A lysine near the start of a helix reaches into both chains of an antibody Fv. It belongs to the target, BrnT, the ribonuclease toxin of a bacterial type II toxin-antitoxin system, and sits among other basic residues beside a hydrophobic patch.

Target sequence: MKNPRLSSSINLKSDRLLEIRAKSEGEPRFLLIGMISEKHWSAVVTYREERIRLISVRRSRKKEVDIYES

Starting antibody: VH: QVQLQESGPGLVKPSETLSLTCTVSGYSSSSDYYWGWIRQPPGKGLEWIGSISYSGSPYYNPSLKTRVTISVDTSKNQFSLKLSSVTAADTAVYYCARGQGMYLDDGTVYIDYIDIWGQGTMVTVSS VL: QSALTQPPSASGSPGQSVTISCTGTSSDIGDYDPVSWYQQHPGKAPKLMIYEDSNRASGVPDRFSGSKSGNTASLTVSGLQAEDEADYYCSSEGSSNTFVFGGGTKLTVL

Predicted starting complex, target first:
């Protein structure tokens, strides 16, 4: 049985996730950086109740890869 | 329906300070946006001058950094440019702009792209 | 001071396709840093056309497309029309939280 807190498929696919809070007015947003199939991916998310809401997913930027690998 | 409008003098004398204001209308409150200035000398390309986050953290083109100040007045929905010690090389059309970006709590910041441009204002530096 | 190289000009006849390149280093625009494209008609402000390599801005016709491979981003204008005659600029993030434009490409419709 899958963990209900991991309902997002992106969280299940990454070996390691780095989460950094983004400054925002209103609903808090977070940058998730992970590696999937030897490629770095970044997702901007919010948390609503018990679920992750994806705002965007893209290849990681150079700054984000540097943070992730540091 | 966000709009940006530049205002300020079109003629500035050498060695003085160029001062421009950008008024933001239609929408104002988001920490996700960056507010910037770009210039374009006649017949030449675009040059980014600098930008400022909603929180007031400025970032400047290194070639202009010693002469540039960008500031924000959130109570008036305005941001401004001051460029000191101008010469004829500073003659250009000046655009204010809004960019999409992100500011992370670890201090990392970036501007992704510019989604809204003002119409531009010509500033001539001449005796 | 551009780290992004564009050809200074490009041309095509109505109905043809034209591609404008924007080349940087692997540390600038490779797989990591997104590229955006701006169109500028004479005497007008620039307008965002493409963001994050390949996404069209709102209201931009689908004959404008962006792509990126290796260290080169490309803007392709298919079905070329007279109103596409303009200057085109690519941009990406530079070092130390800076923003960088390419030198621009003047597109002529023959």
């Amino acid at each position: 049985m899958k963990n209900p807190r991991l309902s997002s498929s992106i969280n299940l696919k990454s070996d390691r996730l780095l989460e950094i809070r983004a400054k925002s007015e209103g609903e808090p947003r977070f940058l998730l950086i992970g590696m999937i199939s030897e490629k770095h991916w970044s997702a901007v998310v919010t948390y609503r109740e018990e679920r992750i809401r994806l705002i965007s997913v893209r290849r990681s930027r150079k700054k984000e890869v540097d943070i992730y690998e540091s | 329906q966000v709009q940006l409008q530049e205002s300020g003098p079109g003629l500035v004398k050498p060695s003085e300070t160029l001062s421009l204001t950008c008024t933001v209308s239609g929408y104002s409150s988001s920490s996700d946006y960056y507010w910037g200035w770009i210039r374009q000398p006649p017949g030449k390309g675009l040059e980014w001058i600098g930008s400022i986050s909603y929180s007031g953290s400025p970032y400047y083109n290194p070639s202009l950094k010693t002469r540039v100040t960008i500031s924000v007045d959130t109570s008036k929905n305005q941001f401004s440019l001051k460029l000191s010690s101008v010469t004829a090389a500073d003659t250009a059309v000046y655009y204010c702009a809004r960019g999409q970006g992100m500011y992370l709590d670890d201090g990392t910041v970036y501007i992704d792209y510019i989604d809204i441009w003002g119409q531009g204002t010509m500033v001539t530096v001449s005796s | 001071q551009s780290a992004l190289t564009q050809p200074p000009s490009a041309s095509g006849s109505p109905g043809q396709s034209v591609t404008i390149s924007c080349t940087g280093t692997s540390s600038d625009i490779g797989d990591y840093d997104p590229v955006s494209w701006y169109q500028q008609h004479p005497g007008k402000a620039p307008k965002l056309m493409i963001y994050e390599d390949s996404n069209r801005a709102s209201g931009v016709p689908d004959r404008f497309s962006g792509s990126k491979s290796g260290n080169t981003a490309s803007l392709t204008v298919s079905g070329l029309q007279a109103e596409d005659e303009a200057d085109y600029y690519c941009s990406s993030e530079g070092s130390s939280n800076t923003f960088v434009f390419g030198g621009g490409t003047k597109l002529t419709v023959l």

The structures here are computed, so read every change in binding as a prediction, not a measurement. Antibody residues carry HC (heavy chain) or LC (light chain) and are numbered sequentially along each chain; unprefixed residues, like that lysine, K63, are the target's. Each variant is built on and compared with the reference, the best design so far.

## Variant 1: HC Y110F

HC Y110F, in CDR-H3, leaves predicted affinity about level. The tyrosine rests against R61 and hydrogen-bonds to E64. Phenylalanine gives up that bond but touches L31, R61, K63 and E64, so broader packing may offset the missing hydroxyl. The starting design remains the reference.

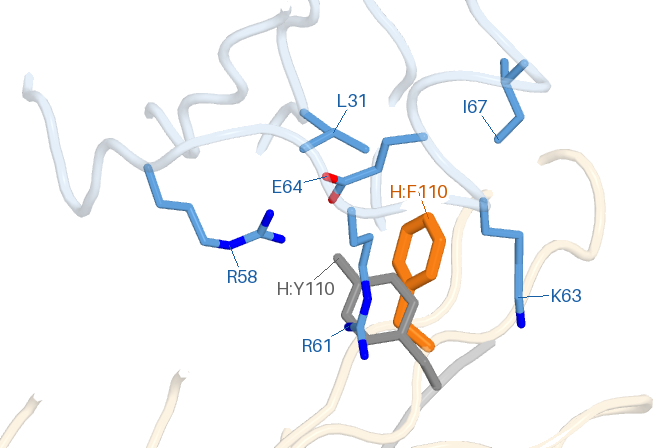
HC Y110F near L31, R61, K63 and E64, with the old side chain gray, the new one orange and target residues blue. Each close-up shows one of several predicted models, with close polar atoms joined by dashes; the discussion ignores those that don't recur across predictions.

## Variant 2: HC S29E + HC Y103F

With HC S29E + HC Y103F, predicted affinity hardly moves. Neither serine nor glutamate at the CDR-H1 position holds a target contact. In CDR-H3, phenylalanine keeps the tyrosine's packing and backbone hydrogen bond with K23, neither of which needs a hydroxyl.

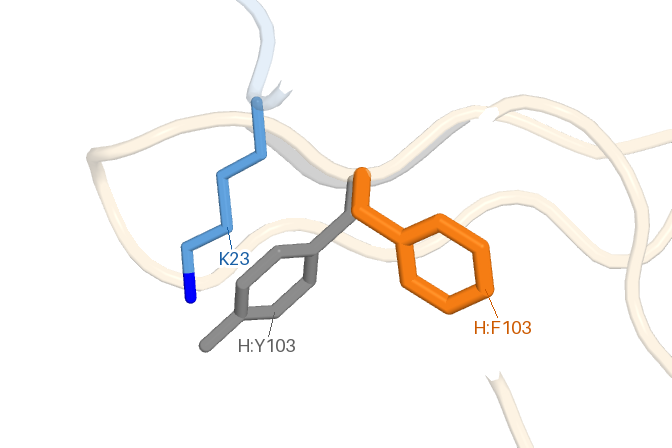
HC Y103F beside target K23.

## Variant 3: LC D31F

The CDR-L1 swap LC D31F makes no appreciable difference to predicted affinity. Neither side chain steadily engages the target, so the added ring apparently finds nothing to bury itself against.

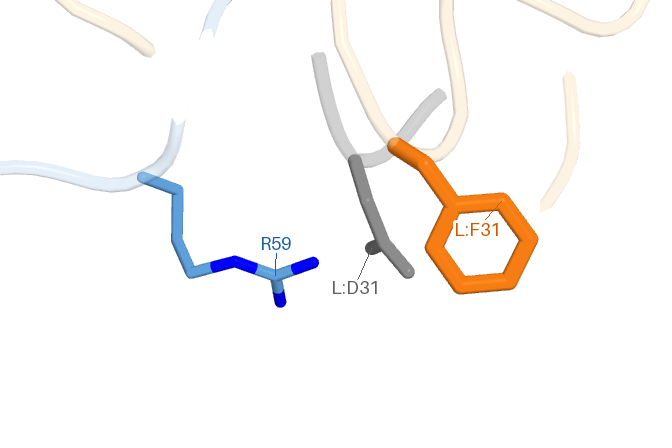
LC D31F with target R59.

## Variant 4: LC S27Q

After LC S27Q, also in CDR-L1, predicted affinity holds steady. The serine only grazes K62, and the longer glutamine finds no lasting partner.

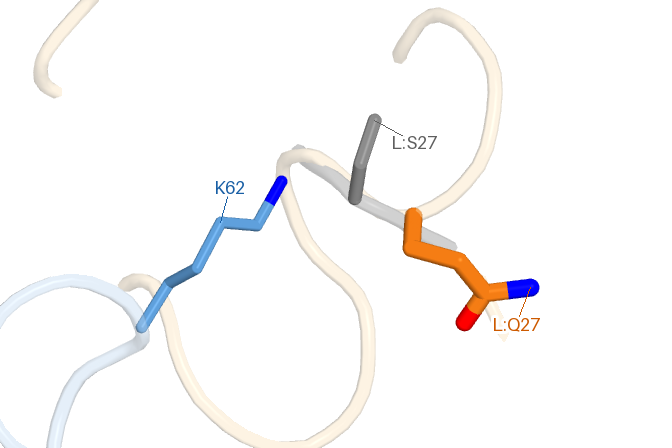
LC S27Q with target K62.

## Variant 5: HC S29L

HC S29L leaves predicted affinity essentially unchanged. Like serine and glutamate, leucine makes no stable contact from this CDR-H1 position. A backbone hydrogen bond appears elsewhere, between LC Y32 and K62, without evident benefit.

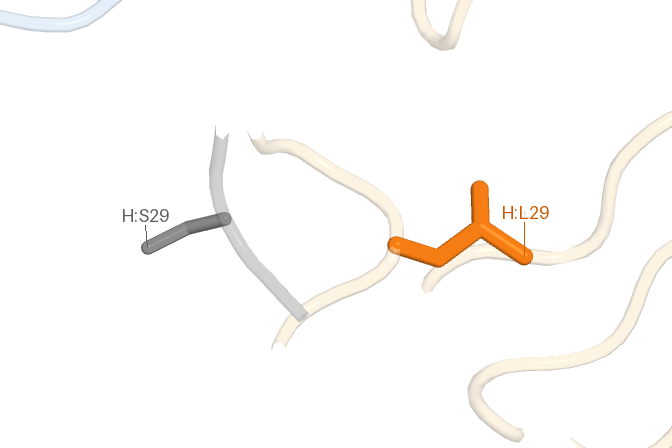
HC S29L, with the old binder laid onto the new pose and no target residue close enough to draw.

## Variant 6: HC D105G + LC E93Q

With HC D105G + LC E93Q, predicted affinity falls. In the reference, HC D105 in CDR-H3 lies against R21 and pairs with its backbone, while LC E93 in CDR-L3 forms a salt bridge with K63. The variant cannot be placed reliably on the target. Glycine may loosen the loop and glutamine removes a complementary charge, but their effects cannot be separated.

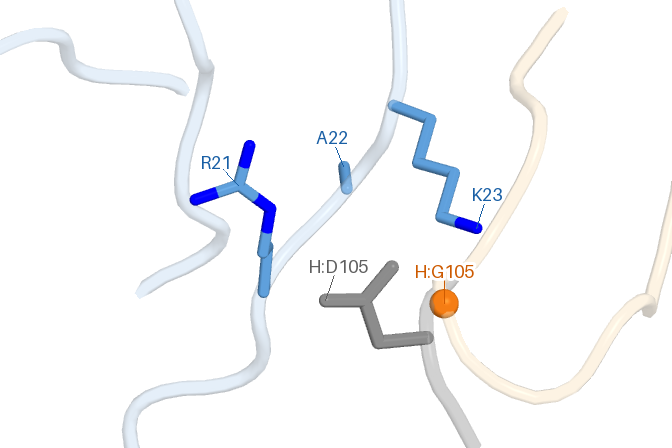
HC D105G with target R21, A22 and K23.

## Variant 7: HC D106F + LC N97R

Pairing HC D106F + LC N97R lowers predicted affinity. Beforehand, the CDR-H3 aspartate skims I20 and I67, and the CDR-L3 asparagine hydrogen-bonds to K63. Both replacements are bulkier, but the modeled complex is too uncertain to show whether either crowds the site.

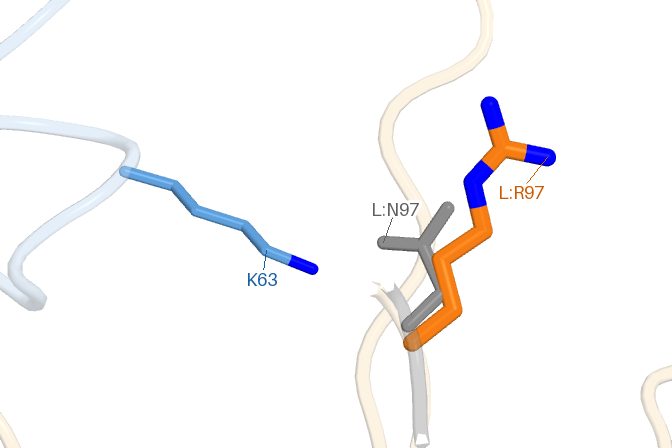
LC N97R beside target K63.

## Variant 8: LC N97S

LC N97S keeps predicted affinity about where it was. Serine preserves the asparagine's hydrogen bond to K63, suggesting that a smaller polar group can do the same job.

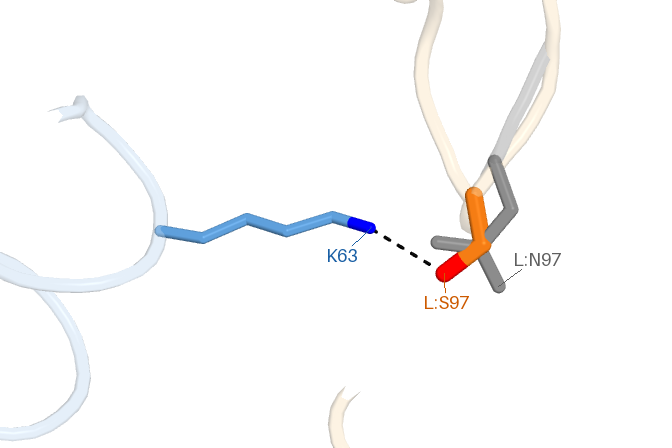
LC N97S beside target K63.

## Variant 9: LC S27A + LC Y32V

For LC S27A + LC Y32V, both in CDR-L1, predicted affinity is little changed. Alanine drops the serine's faint touch on K62. Where tyrosine lies across R61, K62 and V65, valine meets R59 and S60, perhaps an even trade. The reference is still the starting design.

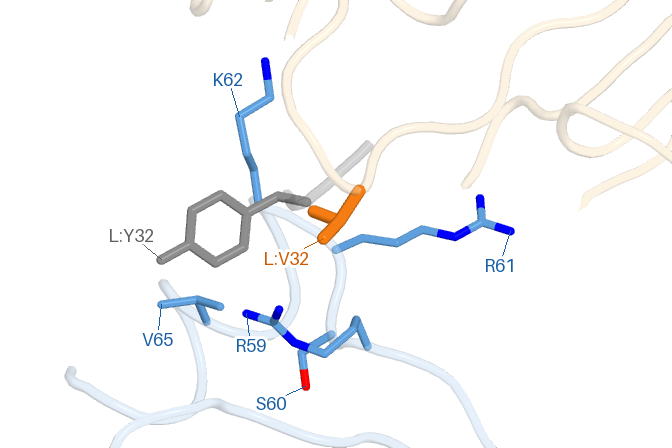
LC Y32V with target R59, S60, R61, K62 and V65.

## Variant 10: HC D106N

With HC D106N alone, predicted affinity rises. Asparagine brushes I20 and I67 just as aspartate does, so local contacts do not explain the gain. A neutral amide may be easier to hold beside these hydrophobic residues. Elsewhere, R61 gains a salt bridge with LC E93 and loses its packing against HC D112. This variant becomes the reference.

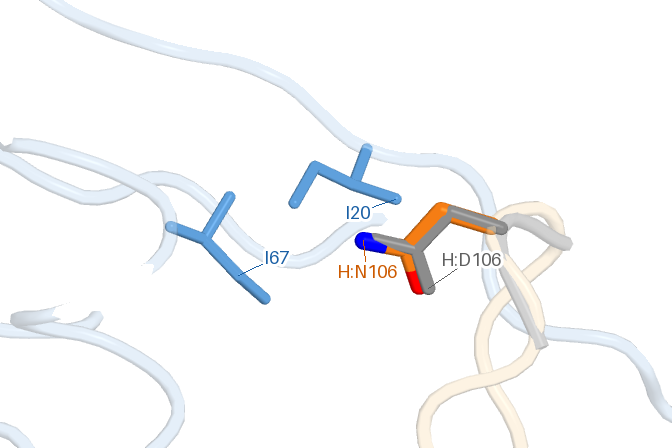
HC D106N near target I20 and I67.

## Variant 11: HC L104K + LC E93K

HC L104K + LC E93K brings a steep fall in predicted affinity. The reference seats the CDR-H3 leucine on I20, A22 and L31, and pairs the glutamate with R61 and K63. No dependable pose emerges for the variant. One lysine would put charge on a hydrophobic patch and the other would face like charges, so either could be responsible.

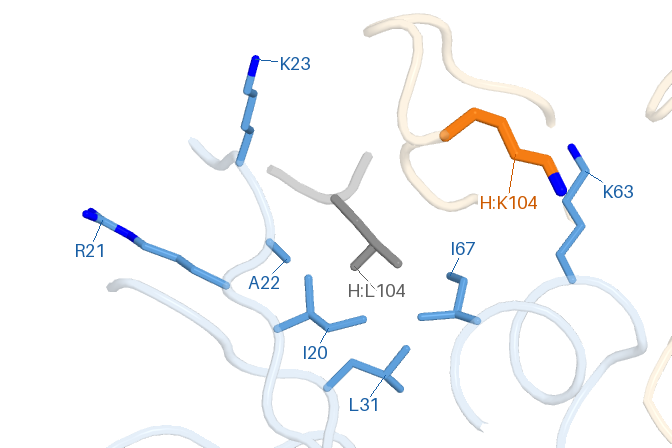
HC L104K near target I20, A22 and L31, with the variant laid onto the earlier design's pose.

## Variant 12: HC L104T + LC D28I

Under HC L104T + LC D28I, predicted affinity falls. Threonine, shorter and more polar than leucine, probably covers I20, A22 and L31 less well. The CDR-L1 swap also removes an acid at the fringe of K62. The new contacts are uncertain, and neither swap can be singled out.

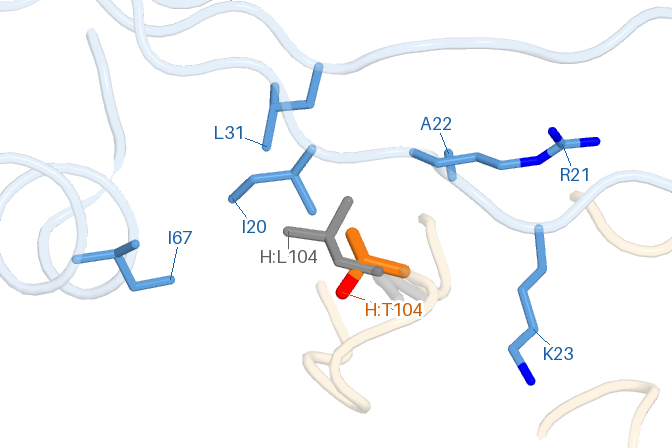
HC L104T near target I20, A22 and L31.

## Variant 13: LC G30T + LC D33G

LC G30T + LC D33G leaves predicted affinity roughly flat. LC D33 hydrogen-bonds to the backbone of K62, whereas glycine merely grazes R61. The threonine, unlike the glycine it replaces, leans on K62 and pairs with its backbone, so CDR-L1 seems to exchange one hold for another. Neither swap is kept.

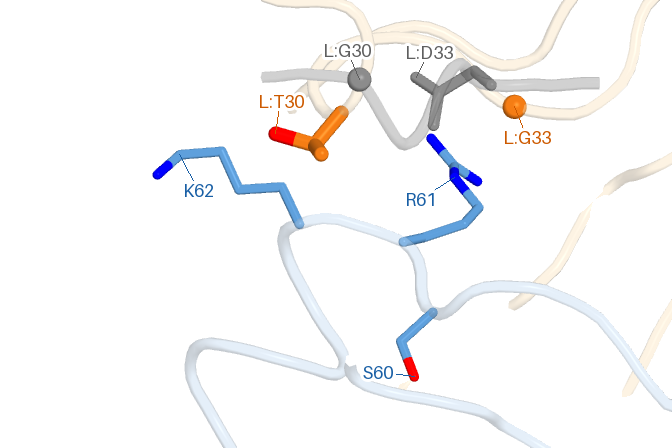
LC G30T + LC D33G near target S60, R61 and K62, with the old binder laid onto the new pose.

## Variant 14: HC D105E + LC N97R

HC D105E + LC N97R raises predicted affinity. Glutamate retains the backbone bond and packing with R21, and its longer reach adds a salt bridge there and contact with K23. Arginine trades the asparagine's hydrogen bond to K63 for one through its backbone, and forms a salt bridge with D66.

Elsewhere, HC Y54 meets E25, HC S57 hydrogen-bonds to K23 and HC Y59 to K63, while LC E93 loses R61. The new charge pairs plausibly drive the gain, though neither swap is isolated. LC N97R also appears in variant 7, which hints that HC D106F was the difficulty there. Both swaps join HC D106N in the reference.

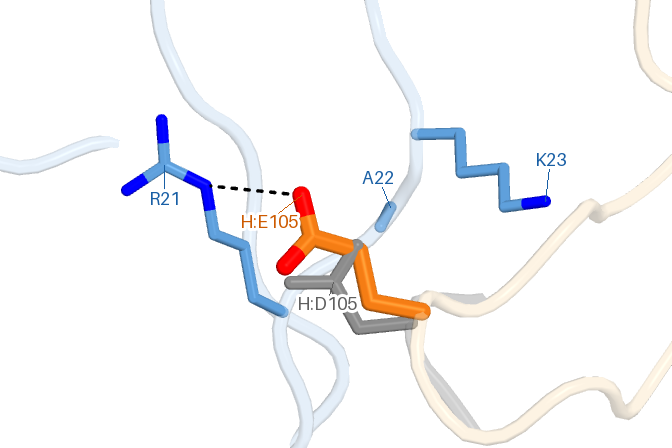
HC D105E with target R21, A22 and K23.

## Variant 15: LC I29V

After LC I29V in CDR-L1, predicted affinity falls. Neither residue has a steady target contact, so the effect is probably indirect, perhaps through weaker support of the loop. LC D33 gains packing against K62, but a salt bridge between LC E52 and R61 disappears.

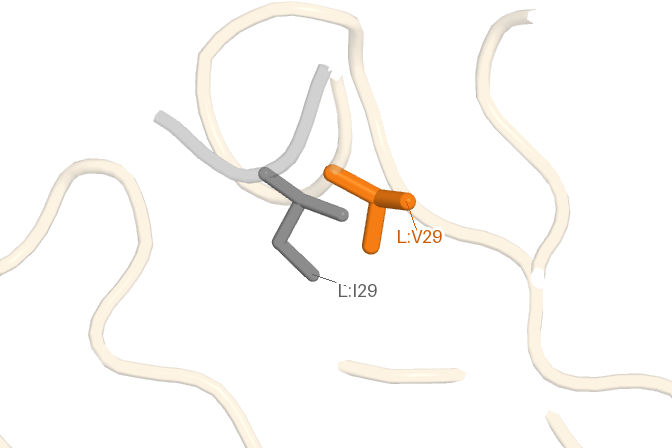
LC I29V, with no target residue near enough to draw.

## Variant 16: HC Y54R + LC E93L

The pair HC Y54R + LC E93L lowers predicted affinity. In CDR-H2, arginine keeps the tyrosine's contact with E25 and adds a salt bridge. Leucine, however, forfeits the salt bridge to K63 and finds no replacement, and HC S57 loses its bond to K23. These losses seem to outweigh the gain.

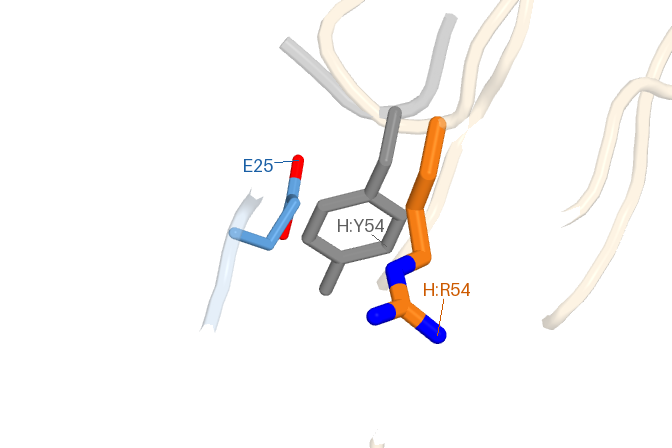
HC Y54R beside target E25.

## Variant 17: HC S31A + HC Y34F

With HC S31A + HC Y34F in CDR-H1, predicted affinity rises. Alanine settles against E25, where serine had no steady contact. Phenylalanine gives up the tyrosine's marginal touch on K23, and HC E105 also stops packing there. Shedding hydroxyls may help the loop fit, but the contacts explain this only partly. Both swaps enter the reference.

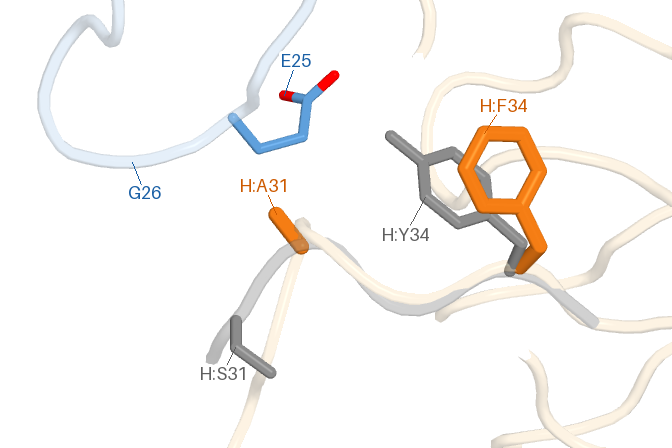
HC S31A + HC Y34F with target E25 and G26, the old binder laid onto the new pose.

## The resulting design

Variant 17 is the best overall, carrying HC S31A + HC Y34F + HC D105E + HC D106N + LC N97R. Its predicted affinity is far above the starting design's, and its interface is modeled with moderate confidence.

Final antibody: VH: QVQLQESGPGLVKPSETLSLTCTVSGYSSSADYFWGWIRQPPGKGLEWIGSISYSGSPYYNPSLKTRVTISVDTSKNQFSLKLSSVTAADTAVYYCARGQGMYLENGTVYIDYIDIWGQGTMVTVSS VL: QSALTQPPSASGSPGQSVTISCTGTSSDIGDYDPVSWYQQHPGKAPKLMIYEDSNRASGVPDRFSGSKSGNTASLTVSGLQAEDEADYYCSSEGSSRTFVFGGGTKLTVL

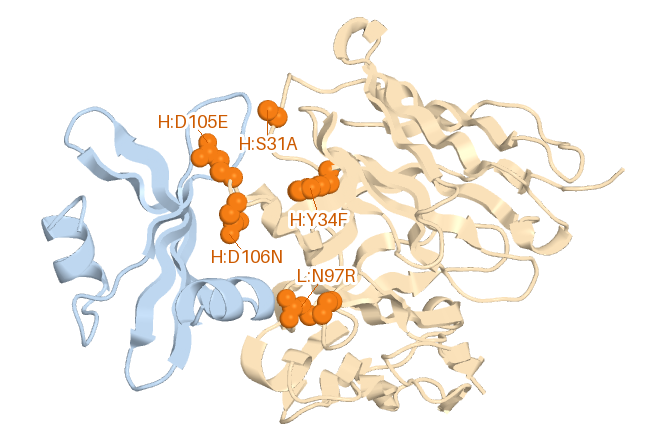
The whole final complex, with the target pale blue, the binder pale orange and side chains that differ from the start as orange spheres.

## What BrnT asks of a binder

The predictions favor a CDR-H3 that covers I20, A22 and L31 with a hydrophobic side chain, HC L104, flanked by backbone bonds from HC Y103 to K23 and HC E105 to R21. Next door, neutral HC N106 is preferred to aspartate, the only gain traced to a single swap. Phenylalanine serves about as well as either HC Y103 or HC Y110.

Around this core, they favor acids facing the target's bases: HC D32 at R29, HC E105 at R21, HC D112 and LC E52 at R61, and LC E93 at K63. LC R97 supplies a positive partner for D66, while small HC A31 and aromatic HC Y54 rest against E25.

The models argue against making HC L104 polar or charged, or removing the acid of LC E93, although each was changed only alongside another swap. They also discourage trimming LC I29, even though it makes no steady contact with the target.